# Reshaping a nanobody against a YolD-like family protein

Our starting design is a nanobody that sits across the strands and a neighbouring loop of its target, a YolD-like family protein. Every structure and outcome here is computed, not measured.

The target: MMDHQLDLSKVRDRGNKKWVAMMLPEHLKLIRSYSEEQTKVPRPILNEWDLEAIEETINIANKRKCDVTIKMWRDGEFILRGGIIQNVDLKNRTIEVDDPFGLHNYNLDLIVDVTVLE

The starting binder, numbered sequentially rather than by antibody convention: QVKLEESGGGSVQAGGSLRLSCAASGHIIKIQDYGWFRQVPGKEREGVARIEVPDGDTWYADSVRDRFTISQDNAKNTVYLQMNSLKLEDTAIYYCTLLIERYGRPPRVVWVWGQGTQVTVSS

Backbone model:
Amino acid sequence: MMDHQLDLSKVRDRGNKKWVAMMLPEHLKLIRSYSEEQTKVPRPILNEWDLEAIEETINIANKRKCDVTIKMWRDGEFILRGGIIQNVDLKNRTIEVDDPFGLHNYNLDLIVDVTVLE
Amino acid sequence: QVKLEESGGGSVQAGGSLRLSCAASGHIIKIQDYGWFRQVPGKEREGVARIEVPDGDTWYADSVRDRFTISQDNAKNTVYLQMNSLKLEDTAIYYCTLLIERYGRPPRVVWVWGQGTQVTVSS
């Protein structure tokens, strides 16, 4: 049963095996870093479908000028920002969002989810 | 379900100082940002200062930069605005605002506004 496995877009999806590396017997210095991160969440892994869905949502929200909540991952925590998308700059990989304090640019590479508030 | 209470407003002579406080109460999951706006009657509200809770990053309107300082005590859900070297043009109603996380899947954020406190600067 090999015919459904030849999708080249999926060959490069995986696979983070960093949990295996946590079992290295000779070095315990990483335990200090792990202990300090117990309140942090790991960076989400987004597959190509997740990224396409986010991009489509951004484009729809930008055309409709509706309020969105933008979920970003930064330094071990999720950050939520709200507003109306004004522009998408693919060259600089940012989106421009208007909120009560004016226009703000957010890094597309940090965005893990976009929700339309309507 | 979230209630904001501003305090510390009042009248002061030009060059003086005031410290505004805003405490949030009610059902609060997480505060993402604190901020202050002001409004002169007949004009649009304008942003004054903003502080981002995780990093402490601040923003100030050009008209108040170096004179006003925003700070927060997130353990008390409270934001402050220290206003120094006050000018006549600082006379306005000052509003605190918070960007808060609401329950839901996916989670959503909304700006919540206080009722405002009057600041009057006289010569």
């Amino acid at each position: 049963m090999m015919d459904h496995q030849l999708d080249l877009s999926k060959v490069r999806d995986r696979g983070n095996k960093k949990w295996v590396a946590m079992m290295l017997p000779e070095h315990l210095k990483l335990i200090r870093s792990y202990s300090e991160e117990q309140t942090k969440v790991p960076r989400p892994i987004l597959n190509e479908w997740d990224l396409e869905a986010i991009e489509e949502t951004i484009n729809i929200a930008n055309k409709r000028k509706c309020d969105v909540t933008i979920k970003m991952w930064r330094d071990g925590e999720f950050i939520l920002r709200g507003g109306i998308i004004q522009n998408v700059d693919l060259k600089n990989r940012t989106i421009e969002v208007d909120d009560p304090f004016g226009l703000h640019n957010y890094n597309l590479d940090l965005i893990v989810d976009v929700t339309v508030l309507e | 379900q979230v209630k904001l209470e501003e305090s510390g407003g009042g009248s002061v002579q030009a060059g003086g100082s005031l410290r505004l406080s805003c405490a949030a109460s009610g059902h609060i999951i997480k505060i993402q940002d604190y901020g202050w706006f002001r409004q002169v009657p007949g004009k649009e509200r304008e942003g004054v200062a903003r502080i981002e809770v995780p990093d402490g990053d601040t923003w100030y309107a050009d008209s108040v930069r170096d004179r006003f300082t925003i700070s927060q005590d997130n353990a008390k859900n409270t934001v402050y605005l220290q206003m120094n070297s006050l000018k006549l043009e600082d006379t306005a109603i000052y509003y605190c605002t918070l960007l808060i996380e609401r329950y839901g899947r996916p989670p959503r954020v909304v700006w919540v506004w206080g009722q405002g406190t009057q600041v009057t600067v006289s010569s």

The binder's F37, W59, T97, W111 and W113 gather around the target's P100–F101 loop. Its acidic D33, E52 and D55 pair with target R74 and R81, while CDR3 lies along the strands, with a backbone hydrogen bond from binder V109 to target T69.

Each step mutates the best binder so far, which we'll call the baseline.

## L99→F, P107→D and W111→Y

Against the target, these CDR3 mutations make for a far worse predicted binder. The original residues rest on target R81, L80 and P100–F101, respectively. The variant cannot be placed reliably, so we can only suspect crowding near R81, or a charge sitting badly beside L80. We keep the starting design.

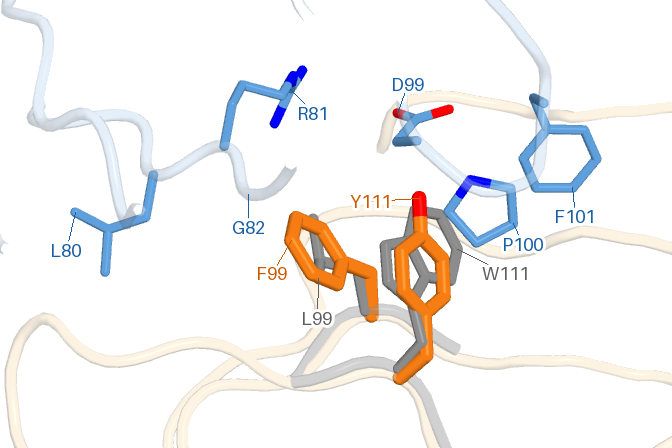
W111→Y and L99→F are overlaid on the earlier pose near target R81, P100 and F101, with old side chains gray, new ones orange and target residues blue. Only one of the repeated predictions is pictured each time, with dashes for its possible hydrogen bonds; some don't hold up in repeat predictions, and the text doesn't count them.

## V53→S, P107→G and R108→Q

The computed verdict on this trio is beneficial. Binder Q108 lies against target T115 as well as L117, while G107 only grazes target T69 and L80. Binder position 53 makes no lasting contact either way. Perhaps flexible glycine lets the neutral glutamine settle, though we cannot separate their effects. All three enter the baseline.

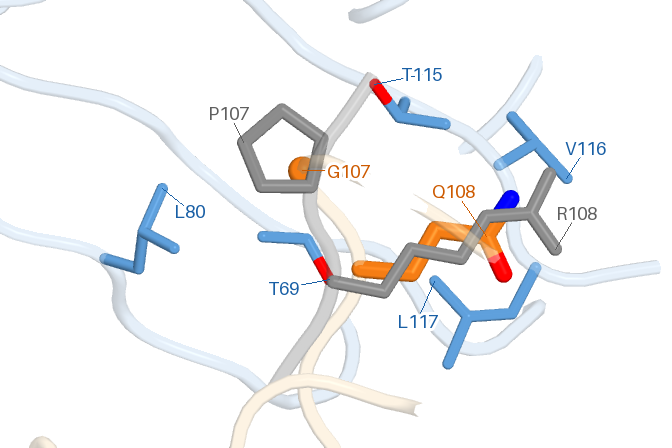
R108→Q and P107→G appear with target T69, L80, T115 and L117.

## P54→L and E101→A

Predicted binding deteriorates after this pair. In CDR2, leucine presses on target E77, which proline only brushed, and in CDR3, alanine gives up a light touch on target L80. A greasy group beside a carboxylate may be a poor trade. We keep neither.

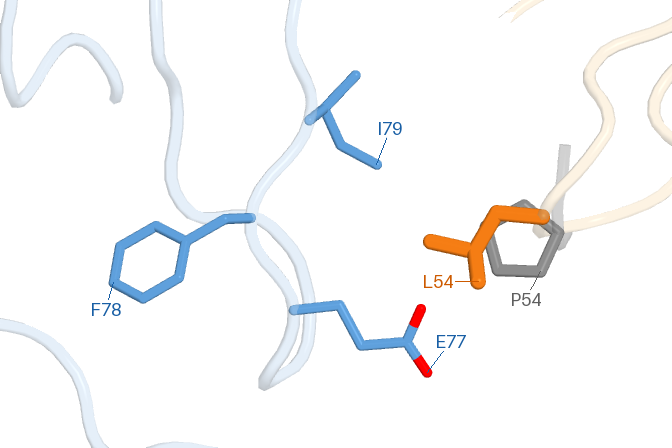
P54→L is shown beside target E77, F78 and I79.

## Q108→G

With Q108→G, expected affinity worsens. Glutamine's packing against target T115 and L117 gives way to glancing contact with T69 and L117. Binder E101 regains its hold on target L80, but apparently that cannot replace a side chain here. Glutamine stays.

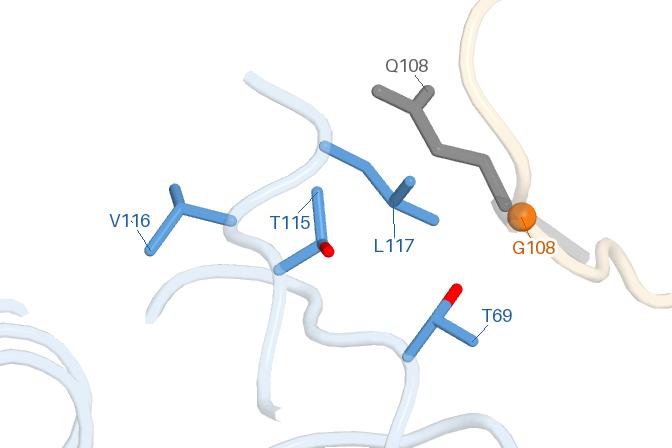
Q108→G faces target T69, T115, V116 and L117.

## W111→N

This mutation makes for an essentially unchanged binder in the prediction. Tryptophan covers target P100 and F101, whereas asparagine reaches only P100. The big ring seems dispensable here, perhaps because other binder residues already surround F101. With nothing gained, the baseline stands.

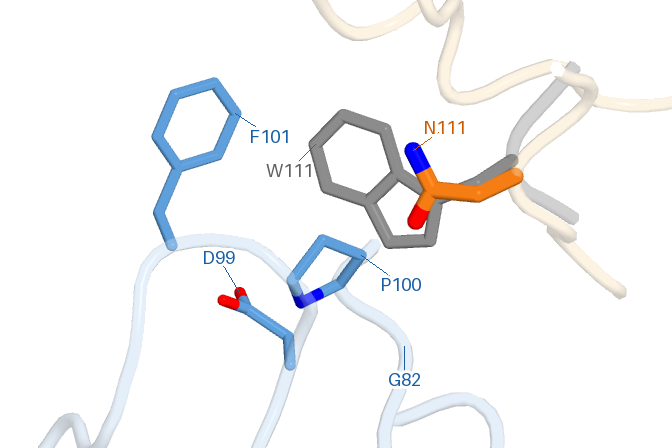
W111→N appears with target G82, D99, P100 and F101.

## W59→R, L99→Y and G107→L

Here the modelled verdict is strongly detrimental. Binder Y99 keeps the contact with target R81 and adds a hydrogen bond to the G82 backbone, and binder L107 remains peripheral. But arginine at 59 abandons target F101, where tryptophan used to rest. That lost aromatic packing may outweigh the new bond, though any of the three could be responsible. We discard them.

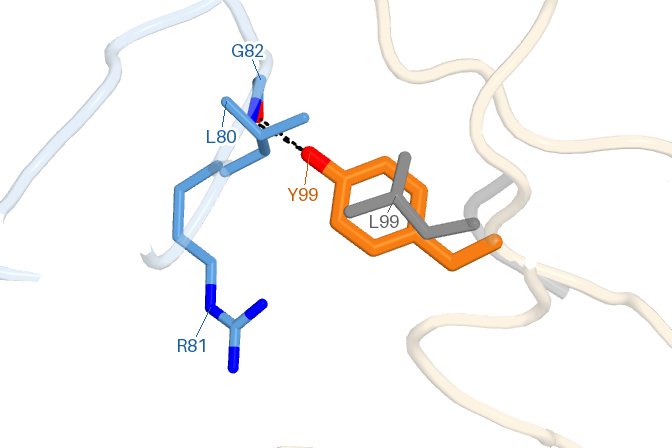
L99→Y is drawn beside target L80, R81 and G82.

## K30→R

Predicted binding improves after this CDR1 mutation. The lysine, which initially bonded to the backbone of target F78, has no persistent contact in the current baseline, and neither does arginine. Elsewhere, binder W111 gains a hydrogen bond to the backbone of target G82. The local contacts don't explain the benefit, but R30 joins the baseline.

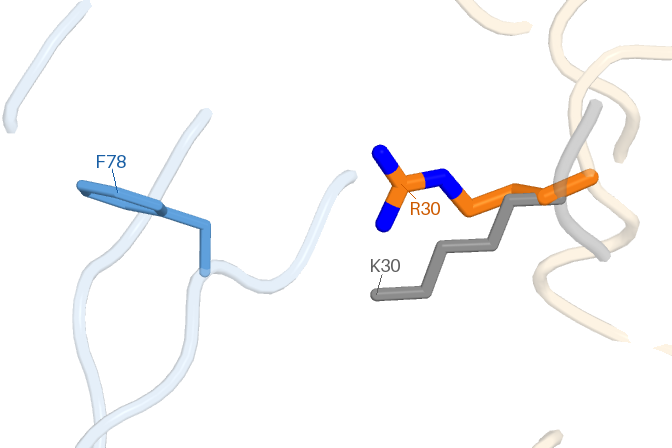
K30→R is shown with target F78.

## Q108→M

Expected affinity holds roughly steady with Q108→M. Methionine covers target T115 and L117 just as glutamine does, and two polar contacts gained elsewhere bring no clear advantage. Recalling glycine, we might infer that reach matters more here than polarity. We stay with glutamine.

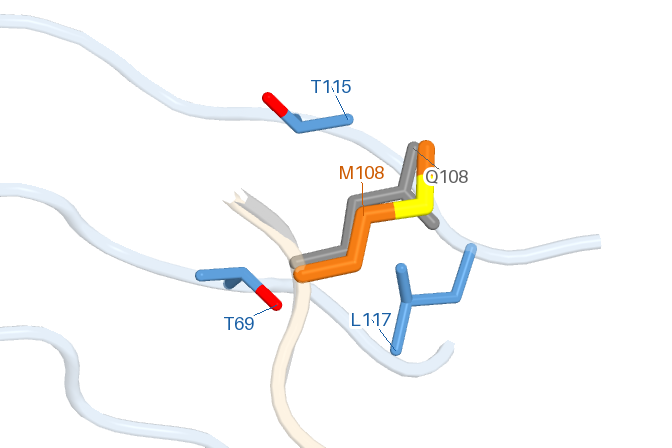
Q108→M appears beside target T69, T115 and L117.

## V109→Q

Against the target, V109→Q makes for a much poorer predicted binder. Valine nestles among target T69, L80 and R81 while its backbone bonds to T69. Glutamine yields no trustworthy pose, plausibly because a longer, polar side chain cannot fit so close to the strands. The baseline keeps valine.

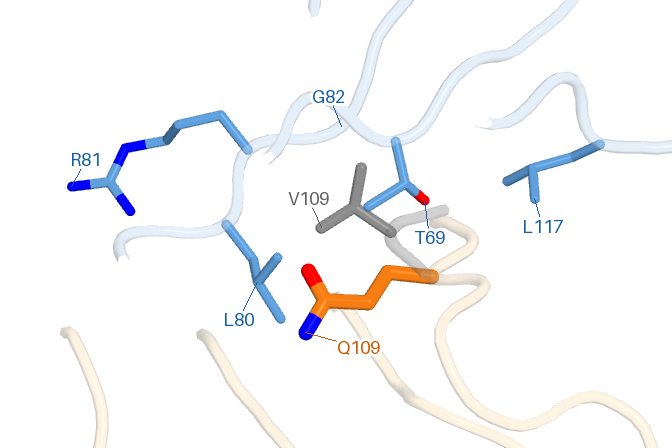
V109→Q is shown with target T69, L80, R81, G82 and L117.

## G35→D and G107→W

The computed verdict on this pair is heavily unfavorable. Both glycines scarcely meet the target; now binder D35 contacts target F101, and binder W107 spreads over target K71, F78 and L80. However, binder T97 and V109 lose their packing on target F101 and R81, respectively. The added bulk may displace useful neighbours, and aspartate is an unlikely partner for a nonpolar ring. Neither is retained.

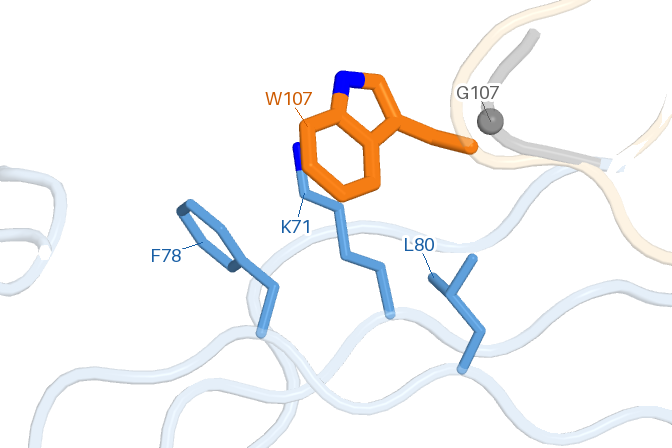
G107→W is drawn against target K71, F78 and L80.

## D33→S and G35→F

Modelled binding deteriorates sharply after these CDR1 mutations. Serine forfeits the salt bridge to target R81. Phenylalanine reaches target F101, but binder T97 and W111 both lose that ring. Twice now, filling position 35 coincides with T97 losing contact, which suggests crowding, although the missing salt bridge could matter as much. The baseline is unchanged.

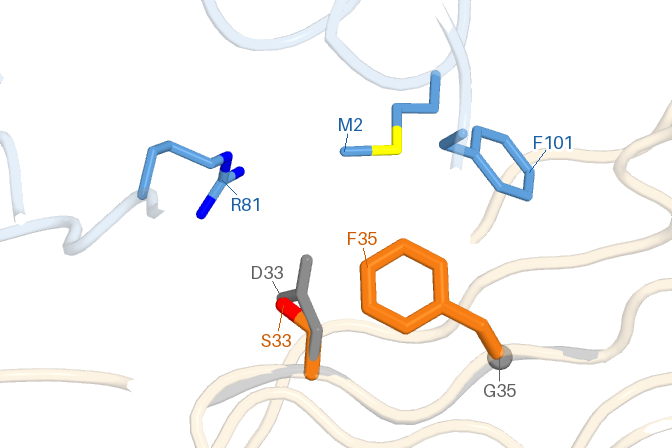
G35→F and D33→S appear near target M2, R81 and F101, with the old binder overlaid on the new pose.

## Q32→Y and V110→R

With this pair, expected affinity improves. Two faint contacts become real packing: Y32 in CDR1 against target I79 and L80, and R110 in CDR3 against target L117. An aromatic ring and arginine's long aliphatic stem can both cover hydrophobic surface. Binder R30 and D55 also gain salt bridges to target E77 and R74, respectively. We carry both mutations forward.

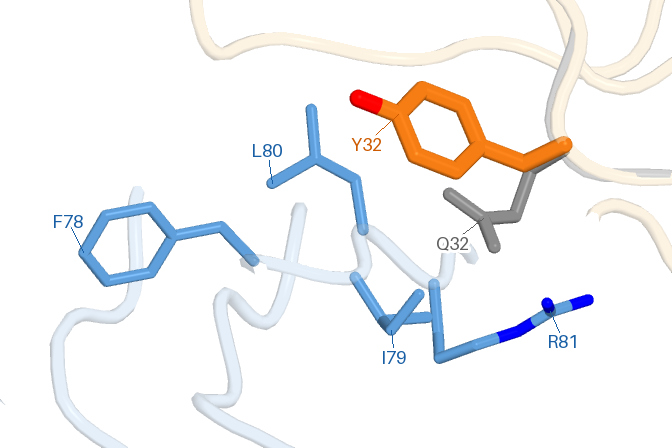
Q32→Y is shown near target F78 through R81, with the old binder overlaid on the new pose.

## L99→I and E101→D

These mutations make for a far weaker binder, by prediction. Isoleucine loses leucine's packing on target R81, and the shorter aspartate no longer reaches target L80. The pose shifts: the binder's framework R45 engages target D98 through P100, while binder Y32 loses its packing and R30 its salt bridge. Even conservative swaps can evidently upset a fit that depends on shape. We keep neither.

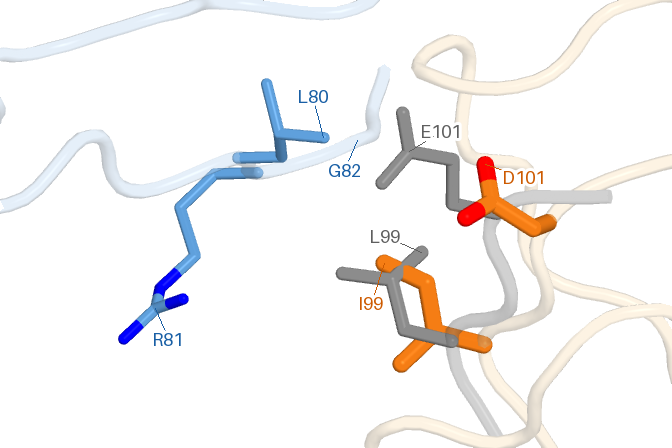
L99→I and E101→D appear with target L80, R81 and G82.

## E101→F, V109→T and W111→K

The predicted verdict here is severely detrimental. In the baseline, these CDR3 residues together span target T69, L80 through G82, and D99 through F101. The variant has no dependable pose to interpret. Adding a hydroxyl at the snug binder position 109, or a charge beside the hydrophobic loop, might be costly. All three are dropped.

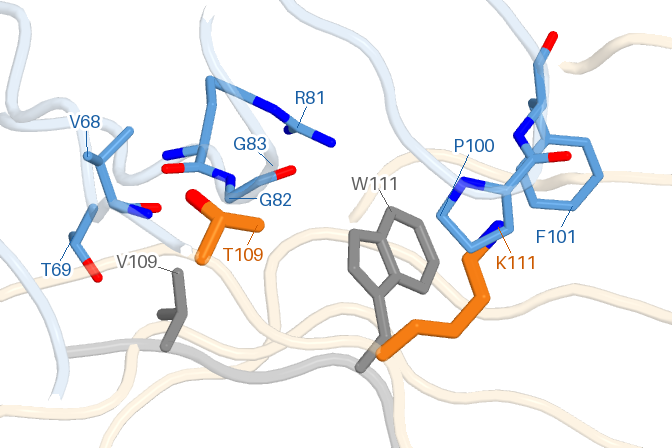
V109→T and W111→K are overlaid on the earlier pose near target T69, R81, G82, P100 and F101.

## P54→S, R102→L and V109→A

Computed binding improves after these mutations. Binder S54 trades proline's packing on target I79 for a hydrogen bond to target R74. Binder A109 packs less widely than valine, yet preserves the backbone bond to target T69 and the contact with L80. Binder position 102 has no stable contact before or after. Alanine thus seems tolerated, though we cannot assign the gain to one mutation. All three are kept.

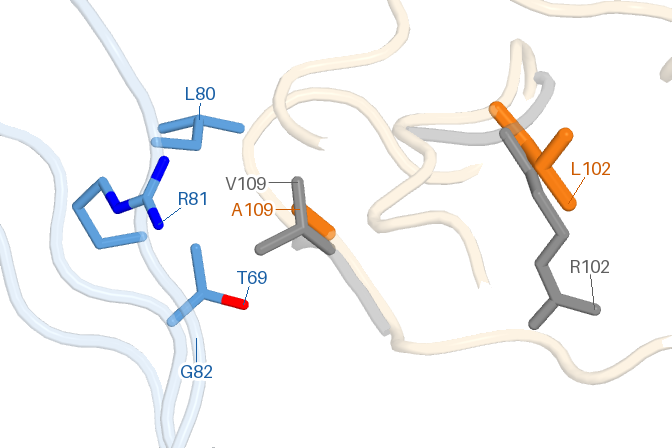
V109→A and R102→L are drawn with target T69, L80, R81 and G82.

## The resulting design

The best design carries K30→R, Q32→Y, V53→S, P54→S, R102→L, P107→G, R108→Q, V109→A and V110→R. It is predicted to bind far better than the start, with a confidently modelled interface.

Its sequence: QVKLEESGGGSVQAGGSLRLSCAASGHIIRIYDYGWFRQVPGKEREGVARIESSDGDTWYADSVRDRFTISQDNAKNTVYLQMNSLKLEDTAIYYCTLLIELYGRPGQARWVWGQGTQVTVSS

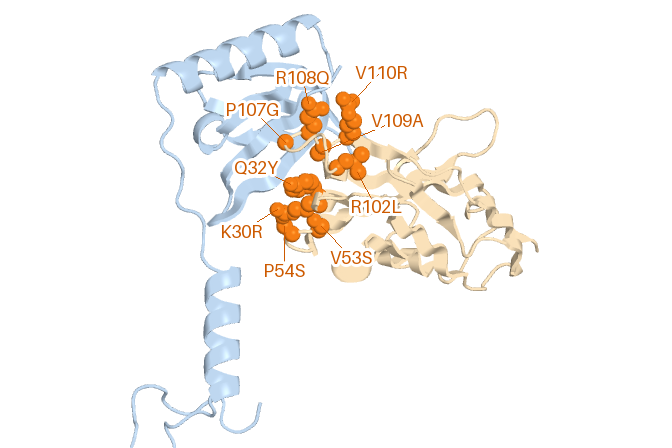
The whole complex shows the target in pale blue and the binder in pale orange, with mutated side chains as orange spheres.

So what does this target want? Around its P100–F101 loop, the predictions favor a largely aromatic cradle of binder F37, W59, T97, W111 and W113, with glycine leaving room at 35. Position 111 also tolerates asparagine.

Facing target R74 and R81, they favor acids and hydrogen-bond partners, as in binder D33, E52, S54 and D55. Binder R30 and R105 supply the opposite charge for target E77 and E118.

Along the strands, they favor a binder with tyrosine at 32, leucine at 99, glutamate at 101, and side chains at 108 and 110 long enough to reach target L117. Binder position 109 fares best small and nonpolar, with its backbone bonded to target T69.

The clearest things to avoid in the binder are glutamine at 109 and glycine at 108, each tested alone. More tentatively, because those mutations came in groups, the predictions discourage filling 35, putting bulk or charge at 107, reshaping 99, shortening 101, or giving up D33 or W59.